Side-chain replacements in a nanobody against a DUF1636 protein

How does a binder grip a surface that mixes greasy side chains, exposed charges and polar backbone? Burying nonpolar atoms is usually favorable, but any polar group that gives up its water needs a new partner. This is the problem posed by a site made of helix, strand and loop on a DUF1636 domain-containing protein from Alphaproteobacteria.

The target sequence, which may cover just one domain of the protein, is: MHTTLSICITCGMKQRDEQGNKLPNPESEKLAAATTTLLADTDIKVRLVRCISICDTPIAWALQHPQKHTSSFAPATTAEDLAATARAYHASPASKLPKKDMPPAIAPTIISRIPPTE

The starting binder is a nanobody (VHH) of 119 residues: QVQLVESGGGLVQAGGSLRLSCGASGTSGRILNDGWYRQASGKQRELVASIDSDGRTLYADSVKGRFTISRDNAKNTVYLQMNSLKPEDTAVYYCKAYIFEDYGTYDYWGQGTQVTVSS

Folding the sequences together gives this model.
Amino acid sequence: MHTTLSICITCGMKQRDEQGNKLPNPESEKLAAATTTLLADTDIKVRLVRCISICDTPIAWALQHPQKHTSSFAPATTAEDLAATARAYHASPASKLPKKDMPPAIAPTIISRIPPTE
Amino acid sequence: QVQLVESGGGLVQAGGSLRLSCGASGTSGRILNDGWYRQASGKQRELVASIDSDGRTLYADSVKGRFTISRDNAKNTVYLQMNSLKPEDTAVYYCKAYIFEDYGTYDYWGQGTQVTVSS
Repeated sequence: MHTTLSICITCGMKQRDEQGNKLPNPESEKLAAATTTLLADTDIKVRLVRCISICDTPIAWALQHPQKHTSSFAPATTAEDLAATARAYHASPASKLPKKDMPPAIAPTIISRIPPTE
Repeated sequence: QVQLVESGGGLVQAGGSLRLSCGASGTSGRILNDGWYRQASGKQRELVASIDSDGRTLYADSVKGRFTISRDNAKNTVYLQMNSLKPEDTAVYYCKAYIFEDYGTYDYWGQGTQVTVSS
């Protein structure tokens, strides 16, 4: 069981390919690359995902673990803030990461915190 | 298919230098991040250095100041310059590429190259 950091690849994009799929947001790719680099010494999985339905405030992202609250955020700030939040989430014994343990810029961006199903 | 091939390993005396190279071929996607990892006999694989496509880096504390990761984007090649080598740096060194393709992200690993530092 591991922590996953998901970054929306299509957030803020209006352009589409021939099949009608939104083109990837280059800023999401840069954010994922930088965040992956900053977390390279951990087993936290960084991934790019298609739309998580928070398109009004690009870029949306989320933290997940089977035994913790799934937390979603928008807009993303810096890769440093994302990585620091993921480390705190991963290391915390709490199911819901206390806001005081987040970088100051992250707490105001919380969109949802969904309890684990078990 | 993506293939990563390491080169530049070998035997060197303590205090010496080596430069590792990892060439990537067969990629249809964008390499977002490259890394060097090492595994000493009987130990778990550990991060040595990581670099993203914009040049942002992360180093393990044990190598900071001695090792430098760099990329040549035109050649799809990542390098690890290893200076002031210590016997503790003896390990198999693996390169890794984090690639975005087909709306997914994937890790690819090389086969590894042996580095041996004698006292």

All structures and outcomes here come from computation, and none from measurement. Positions are numbered sequentially along each chain, with no antibody numbering scheme. Each mutant carries one replacement and is compared with the parent, meaning the best design so far. The first parent has no reliably modelled position on the target.

Mutant 1. Adding the replacement Y to E at position 103 should make little difference to predicted binding. This exchanges an aromatic ring in the binder's CDR3 loop for a negative charge. Neither version can be placed on the target with confidence, so there are no contacts to compare and the tie says little about what the position prefers. The parent stays as it is.

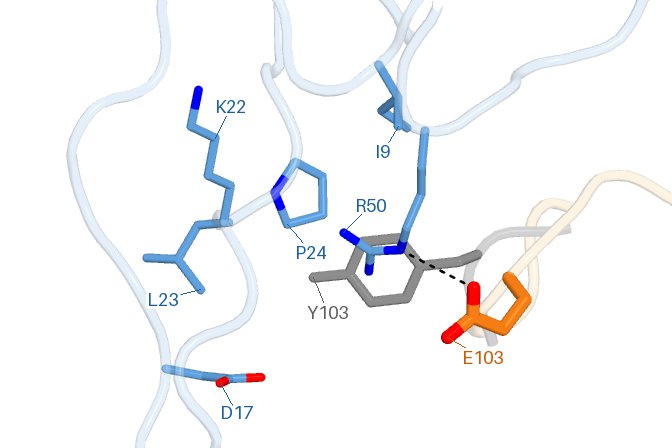
Y to E at binder position 103, with the old side chain in gray, the new one in orange, and target residues I9, D17, K22, L23, P24 and R50 in blue. These views use one predicted model apiece and draw its polar contacts as dashes; a bond that most other predictions lack is treated as absent in the text.

Mutant 2. The computed verdict on F to I at position 100 is improved binding. Where the parent had no dependable placement, the mutant settles onto the target, with I100 of CDR3 resting against target I9, E29 and L48. A branched hydrocarbon is a reasonable partner for two aliphatic residues and the carbon stem of a glutamate. With no earlier contacts to compare, however, we cannot conclude that the phenyl ring was a poor fit. I100 is carried forward.

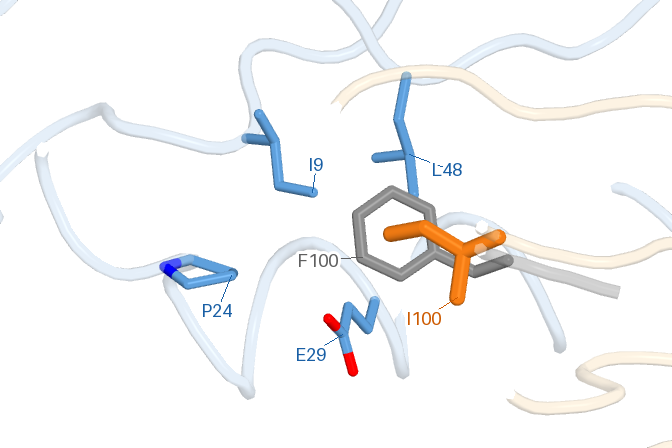
F to I at binder position 100, with target I9, P24, E29 and L48.

Mutant 3. Provided Y to P at position 98 is present, the binder's hold on the target is predicted to loosen sharply. In the parent, Y98 of CDR3 lies against target T36 and V46 and hydrogen-bonds to the backbone of V46, linking the target's helix and strand. With proline, the model no longer finds a convincing complex. Proline lacks both the aromatic ring and a backbone NH, and it restricts the chain's shape; any of these could be responsible. Y98 stays.

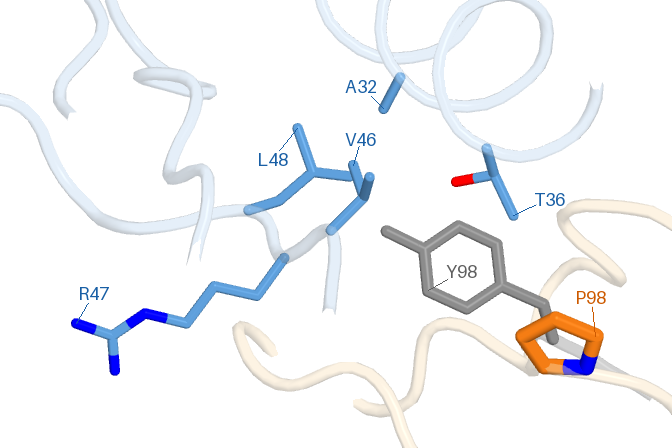
Y to P at binder position 98, with target A32, T36, V46, R47 and L48.

Mutant 4. Should the binder carry T to R at position 105, its predicted affinity will fall steeply. T105 in CDR3 sits against target L48 and hydrogen-bonds to that residue's backbone, whereas the arginine mutant has no trustworthy placement. A long, positive side chain is plausibly hard to fit so close to a strand, especially one that carries its own positive charge at R47. The parent keeps T105.

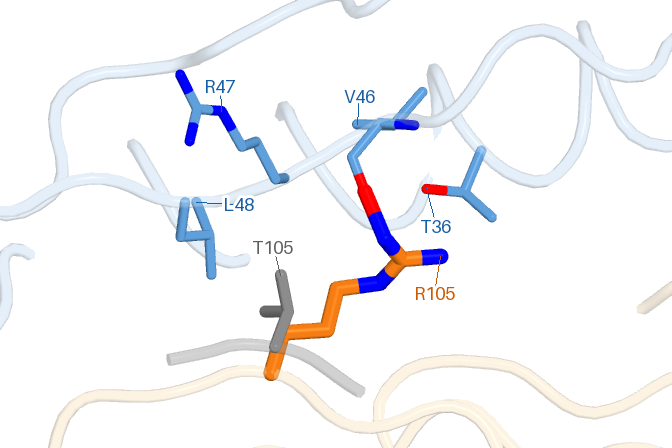
T to R at binder position 105, with target T36, V46, R47 and L48.

Mutant 5. With N to L at position 33 in place, modelled binding is much weaker than for the parent. The binder's N33, in CDR1, leans on target T36 and forms a hydrogen bond with T37 in the helix. Leucine takes up somewhat more room and has no polar side-chain atoms, and the complex becomes uncertain. It may be crowding the helix while offering nothing to the threonine hydroxyls. The replacement is dropped.

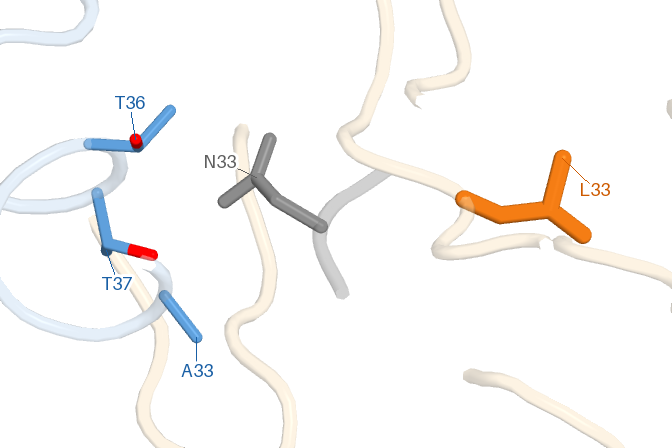
N to L at binder position 33, overlaid on the parent's pose, with target A33, T36 and T37.

Mutant 6. In the model, S to N at position 50 probably makes no difference to binding. S50 in CDR2 only grazes target T37 and A40. Asparagine packs against both and hydrogen-bonds to T37, while the binder's N33 gains a hydrogen bond to the backbone of target A33. The extra contacts bring no clear advantage, perhaps because stripping water from an amide costs about as much as they return. The parent is unchanged.

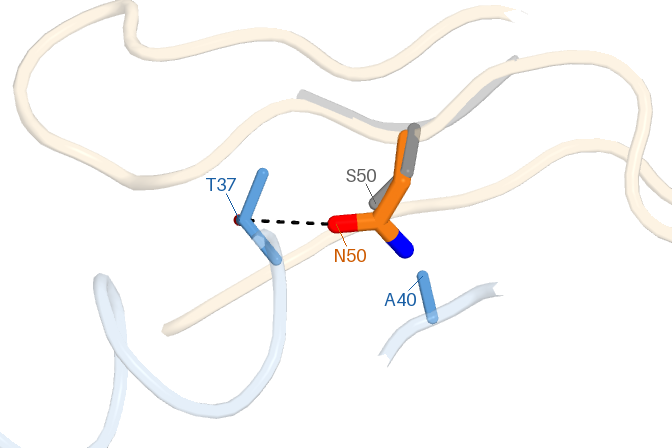
S to N at binder position 50, with target T37 and A40.

Mutant 7. Adding N to D at position 33 to the binder should make binding far weaker, according to the prediction. The parent's contacts with target T36 and T37 give way to a complex that cannot be modelled with confidence. Aspartate has nearly the shape of asparagine, so size is an unlikely cause. More likely, the helix face offers too little compensation for burying a negative charge, or the lost hydrogen-bond donor matters. N33 remains in the parent.

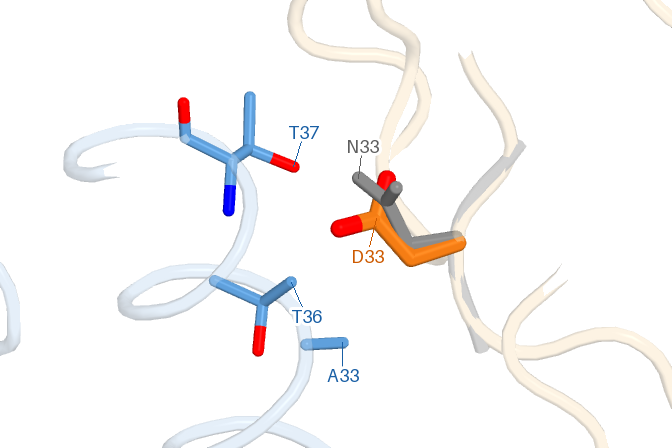
N to D at binder position 33, overlaid on the parent's pose, with target A33, T36 and T37.

Mutant 8. For S to A at position 50, the predicted verdict is improved binding. Alanine brushes target T37 and A40 just as lightly as serine does, so the contacts do not explain the gain. Removing a hydroxyl that has no partner on the target may help, which would fit the neutral result for asparagine, a polar group that does find one. A50 joins I100 in the parent.

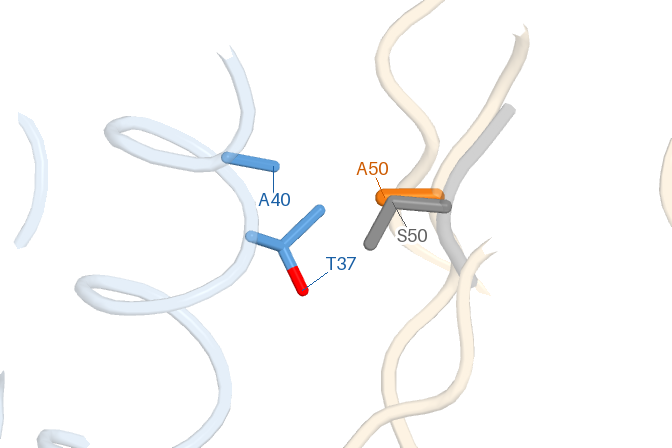
S to A at binder position 50, with target T37 and A40.

Mutant 9. Provided the binder has G to Y at position 104, its hold on the target is expected to tighten. Glycine at this CDR3 position makes only glancing contact with target L48. Tyrosine also reaches R50, though lightly, and the neighboring binder residue Y103 gains contact with target T10. Since the new ring touches so little, part of the benefit may come from steadying the loop by replacing a flexible glycine. Y104 is carried forward.

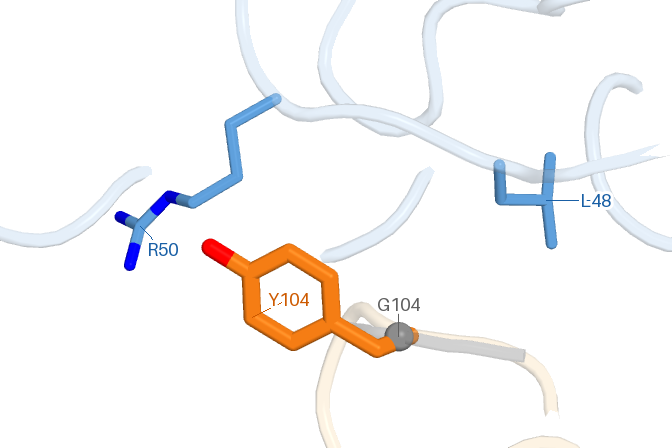
G to Y at binder position 104, with target L48 and R50.

Mutant 10. Should the binder carry T to V at position 105, its computed affinity will drop a long way. The parent's threonine packs against target L48 and hydrogen-bonds to its backbone, but the valine mutant has no reliable placement. Valine is almost the same shape, with a methyl in place of the hydroxyl, so the comparison suggests that the hydroxyl is important beside this strand. T105 stays.

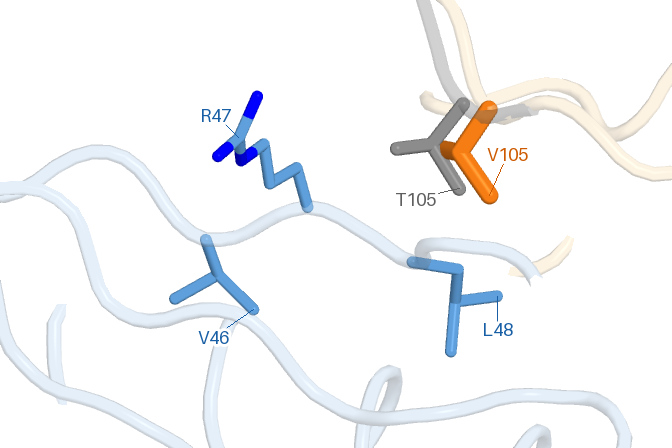
T to V at binder position 105, with target V46, R47 and L48.

Mutant 11. With R to I at position 30, predicted binding is far weaker than for the parent. R30 in CDR1 forms a salt bridge with target E29, while isoleucine, shorter and uncharged, makes no lasting contact. The losses extend to CDR3, where Y98 comes off target V46 and T105 loses its hydrogen bond to the L48 backbone. The salt bridge thus appears to help position the whole binder. R30 is retained.

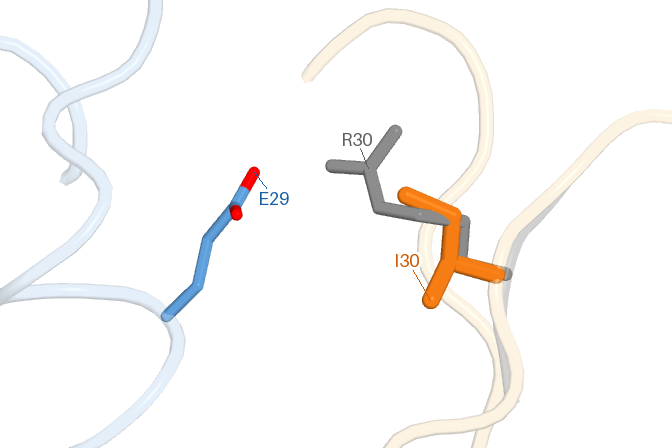
R to I at binder position 30, with target E29.

Mutant 12. Y to W at position 103 probably impairs binding, the model indicates. In the current parent, Y103 nestles among target I9, T10, P24 and R50 and hydrogen-bonds to the backbone of K22. Tryptophan keeps that packing and extends it to K22 and L23, but gives up the hydrogen bond. The binder also loses the contact of Y98 with target V46 and the bond from T105 to the L48 backbone. The larger ring seems to fit only by shifting CDR3 along the target. Y103 stays.

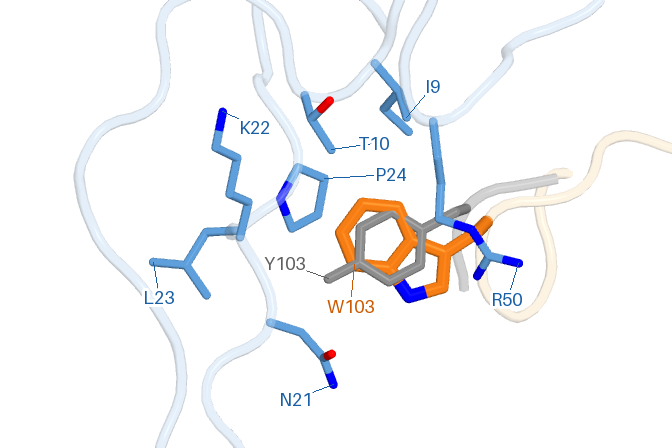
Y to W at binder position 103, with target I9, T10, N21, K22, L23, P24 and R50.

Mutant 13. Adding T to N at position 105 should weaken predicted binding. Asparagine preserves the hydrogen bond to the target's L48 backbone and adds one to the V46 backbone, but it packs against R47 instead of L48. Elsewhere, binder Y103 gains contact with target K22 and Y98 loses its packing on V46. The setback is milder than with valine or arginine, suggesting that the position needs a small polar group and also benefits from threonine's fit against L48. The parent is unchanged.

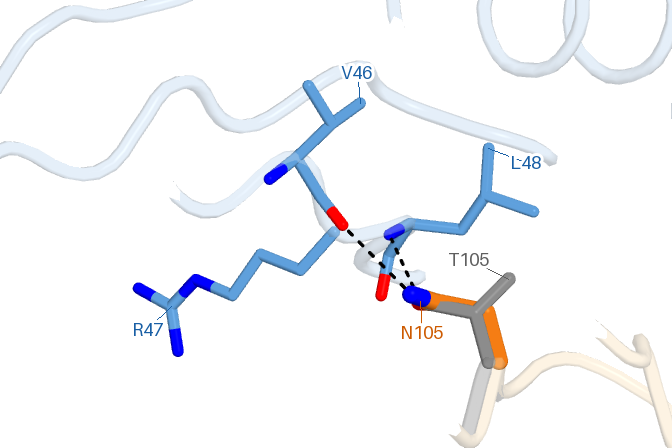
T to N at binder position 105, with target V46, R47 and L48.

Mutant 14. The modelled verdict on Y to P at position 104 is reduced binding. Tyrosine lightly touches target L48 and R50, and proline skims R47, L48 and V49. The larger changes lie elsewhere. Binder R56 gains contact with target T37, Y103 packs on L48, and Y98 hydrogen-bonds to the L48 backbone. Meanwhile, binder L32 leaves target A33, and L58 leaves L38 and D41. Proline may reshape CDR3 enough to tilt the nanobody, so merely stiffening this position does not seem sufficient. Y104 is kept.

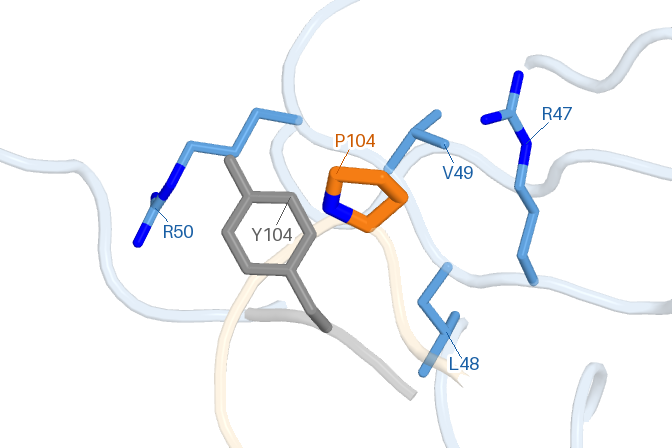
Y to P at binder position 104, with target R47, L48, V49 and R50.

Mutant 15. Provided N to A at position 33 is present, the binder's computed hold on the target will tighten. The alanine gives up asparagine's packing on target T36 and its hydrogen bond to T37, and only brushes target A33, T36 and T37. Binder Y103 gains contact with target K22. The lost hydrogen bond is evidently dispensable. Together with the leucine and aspartate results, this suggests a cramped spot that tolerates a neutral amide but prefers a very small side chain. The replacement enters the parent.

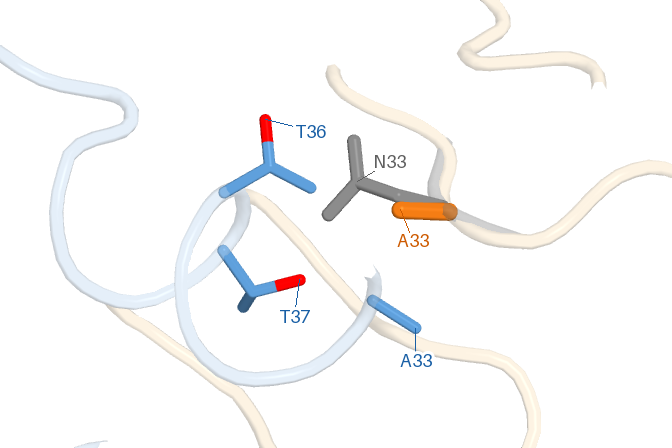
N to A at binder position 33, with target A33, T36 and T37.

Mutant 16. Should the binder carry D to E at position 54, its predicted affinity will hold steady. D54 in CDR2 scarcely reaches target K30, while the longer glutamate lies against it and forms a salt bridge. A bridge between flexible side chains often gains little, because water competes for both charges and pairing restricts their motion. That may be the case here. D54 stays.

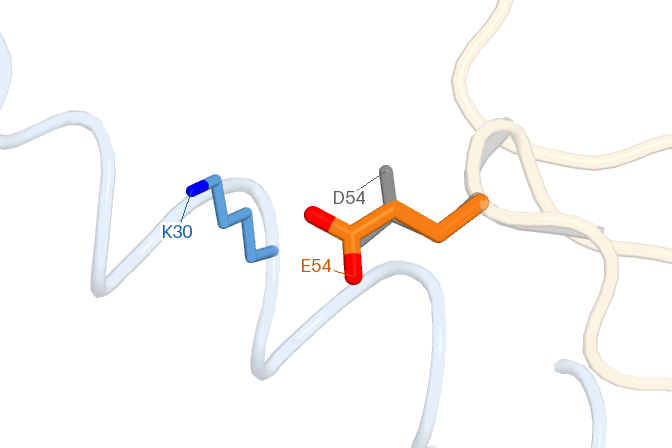
D to E at binder position 54, with target K30.

Mutant 17. With Y to H at position 98 in place, binding is expected to be weaker than for the parent. Y98 now packs against target A32, T36 and V46. Histidine keeps the T36 contact and the hydrogen bond to the V46 backbone, but loses the packing on A32 and V46. Binder A33 gains contact with target T36, binder L58 with T37, and the backbone of binder D52 hydrogen-bonds to T37, without making up the difference. The smaller, more polar ring probably fills the space between helix and strand less well. Y98 is retained.

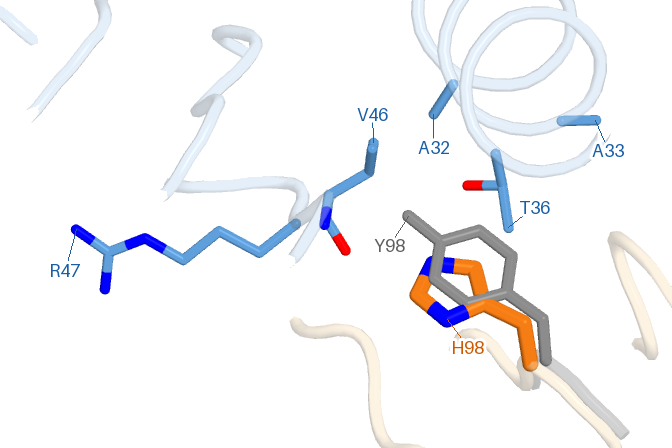
Y to H at binder position 98, with target A32, A33, T36, V46 and R47.

Mutant 18. I to F at position 100 probably leaves predicted binding about the same. This restores the starting residue. Isoleucine here contacts target E29 and L48; phenylalanine also reaches I9 and P24, while binder Y104 loses its packing on target R50. Either hydrophobic residue serves in this parent, so the advantage of isoleucine in mutant 2 seems to depend on the rest of the sequence. I100 stays.

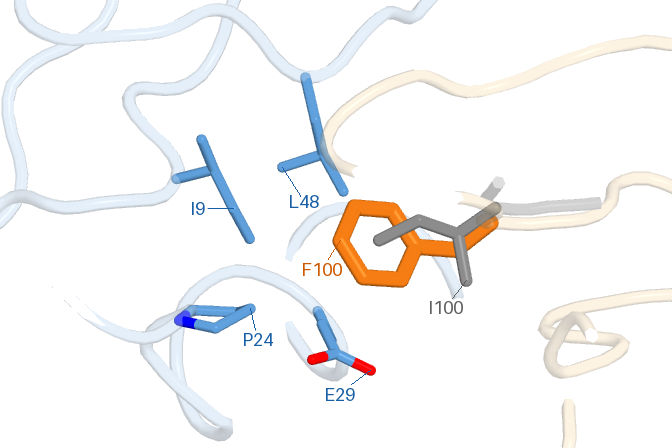
I to F at binder position 100, with target I9, P24, E29 and L48.

The best design overall is mutant 15, which combines N to A at position 33, S to A at position 50, F to I at position 100 and G to Y at position 104. It is predicted to bind far better than the starting nanobody, and its interface is modelled with confidence.

Its sequence is: QVQLVESGGGLVQAGGSLRLSCGASGTSGRILADGWYRQASGKQRELVAAIDSDGRTLYADSVKGRFTISRDNAKNTVYLQMNSLKPEDTAVYYCKAYIIEDYYTYDYWGQGTQVTVSS

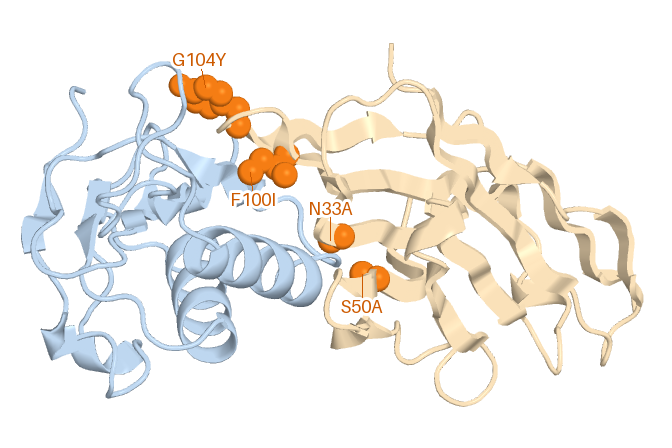
The whole final complex, with the target in pale blue, the binder in pale orange, and the side chains that differ from the start as orange spheres.

What does this target want from a binder? The predictions favor a CDR3 that follows the target's strand and pairs with its backbone. Binder position 98 suits tyrosine, which covers target A32, T36 and V46. Position 105 suits threonine, both polar and compact, against target L48. Position 103 prefers tyrosine to tryptophan among the target's loops, position 100 accepts isoleucine or phenylalanine, and position 104 does better with tyrosine than with glycine or proline.

Along the target's helix, the predictions favor arginine at binder position 30 to pair with target E29, and alanine at binder positions 33 and 50 near target T37. Other contacts complete the modelled interface, though no mutant tests them. Binder L32 and D52 rest on target A33, R56 and L58 cover target L38, and framework residues Y37 and L47 meet target A40. Binder R56 and D107 form salt bridges with target E80 and K45, respectively.

The predictions argue against proline at binder positions 98 and 104, histidine at 98, leucine or aspartate at 33, and giving up R30 or T105. They also caution against adding a hydrogen bond or salt bridge for its own sake, since here such additions bring no predicted gain, while removing polar side chains at 33 and 50 does.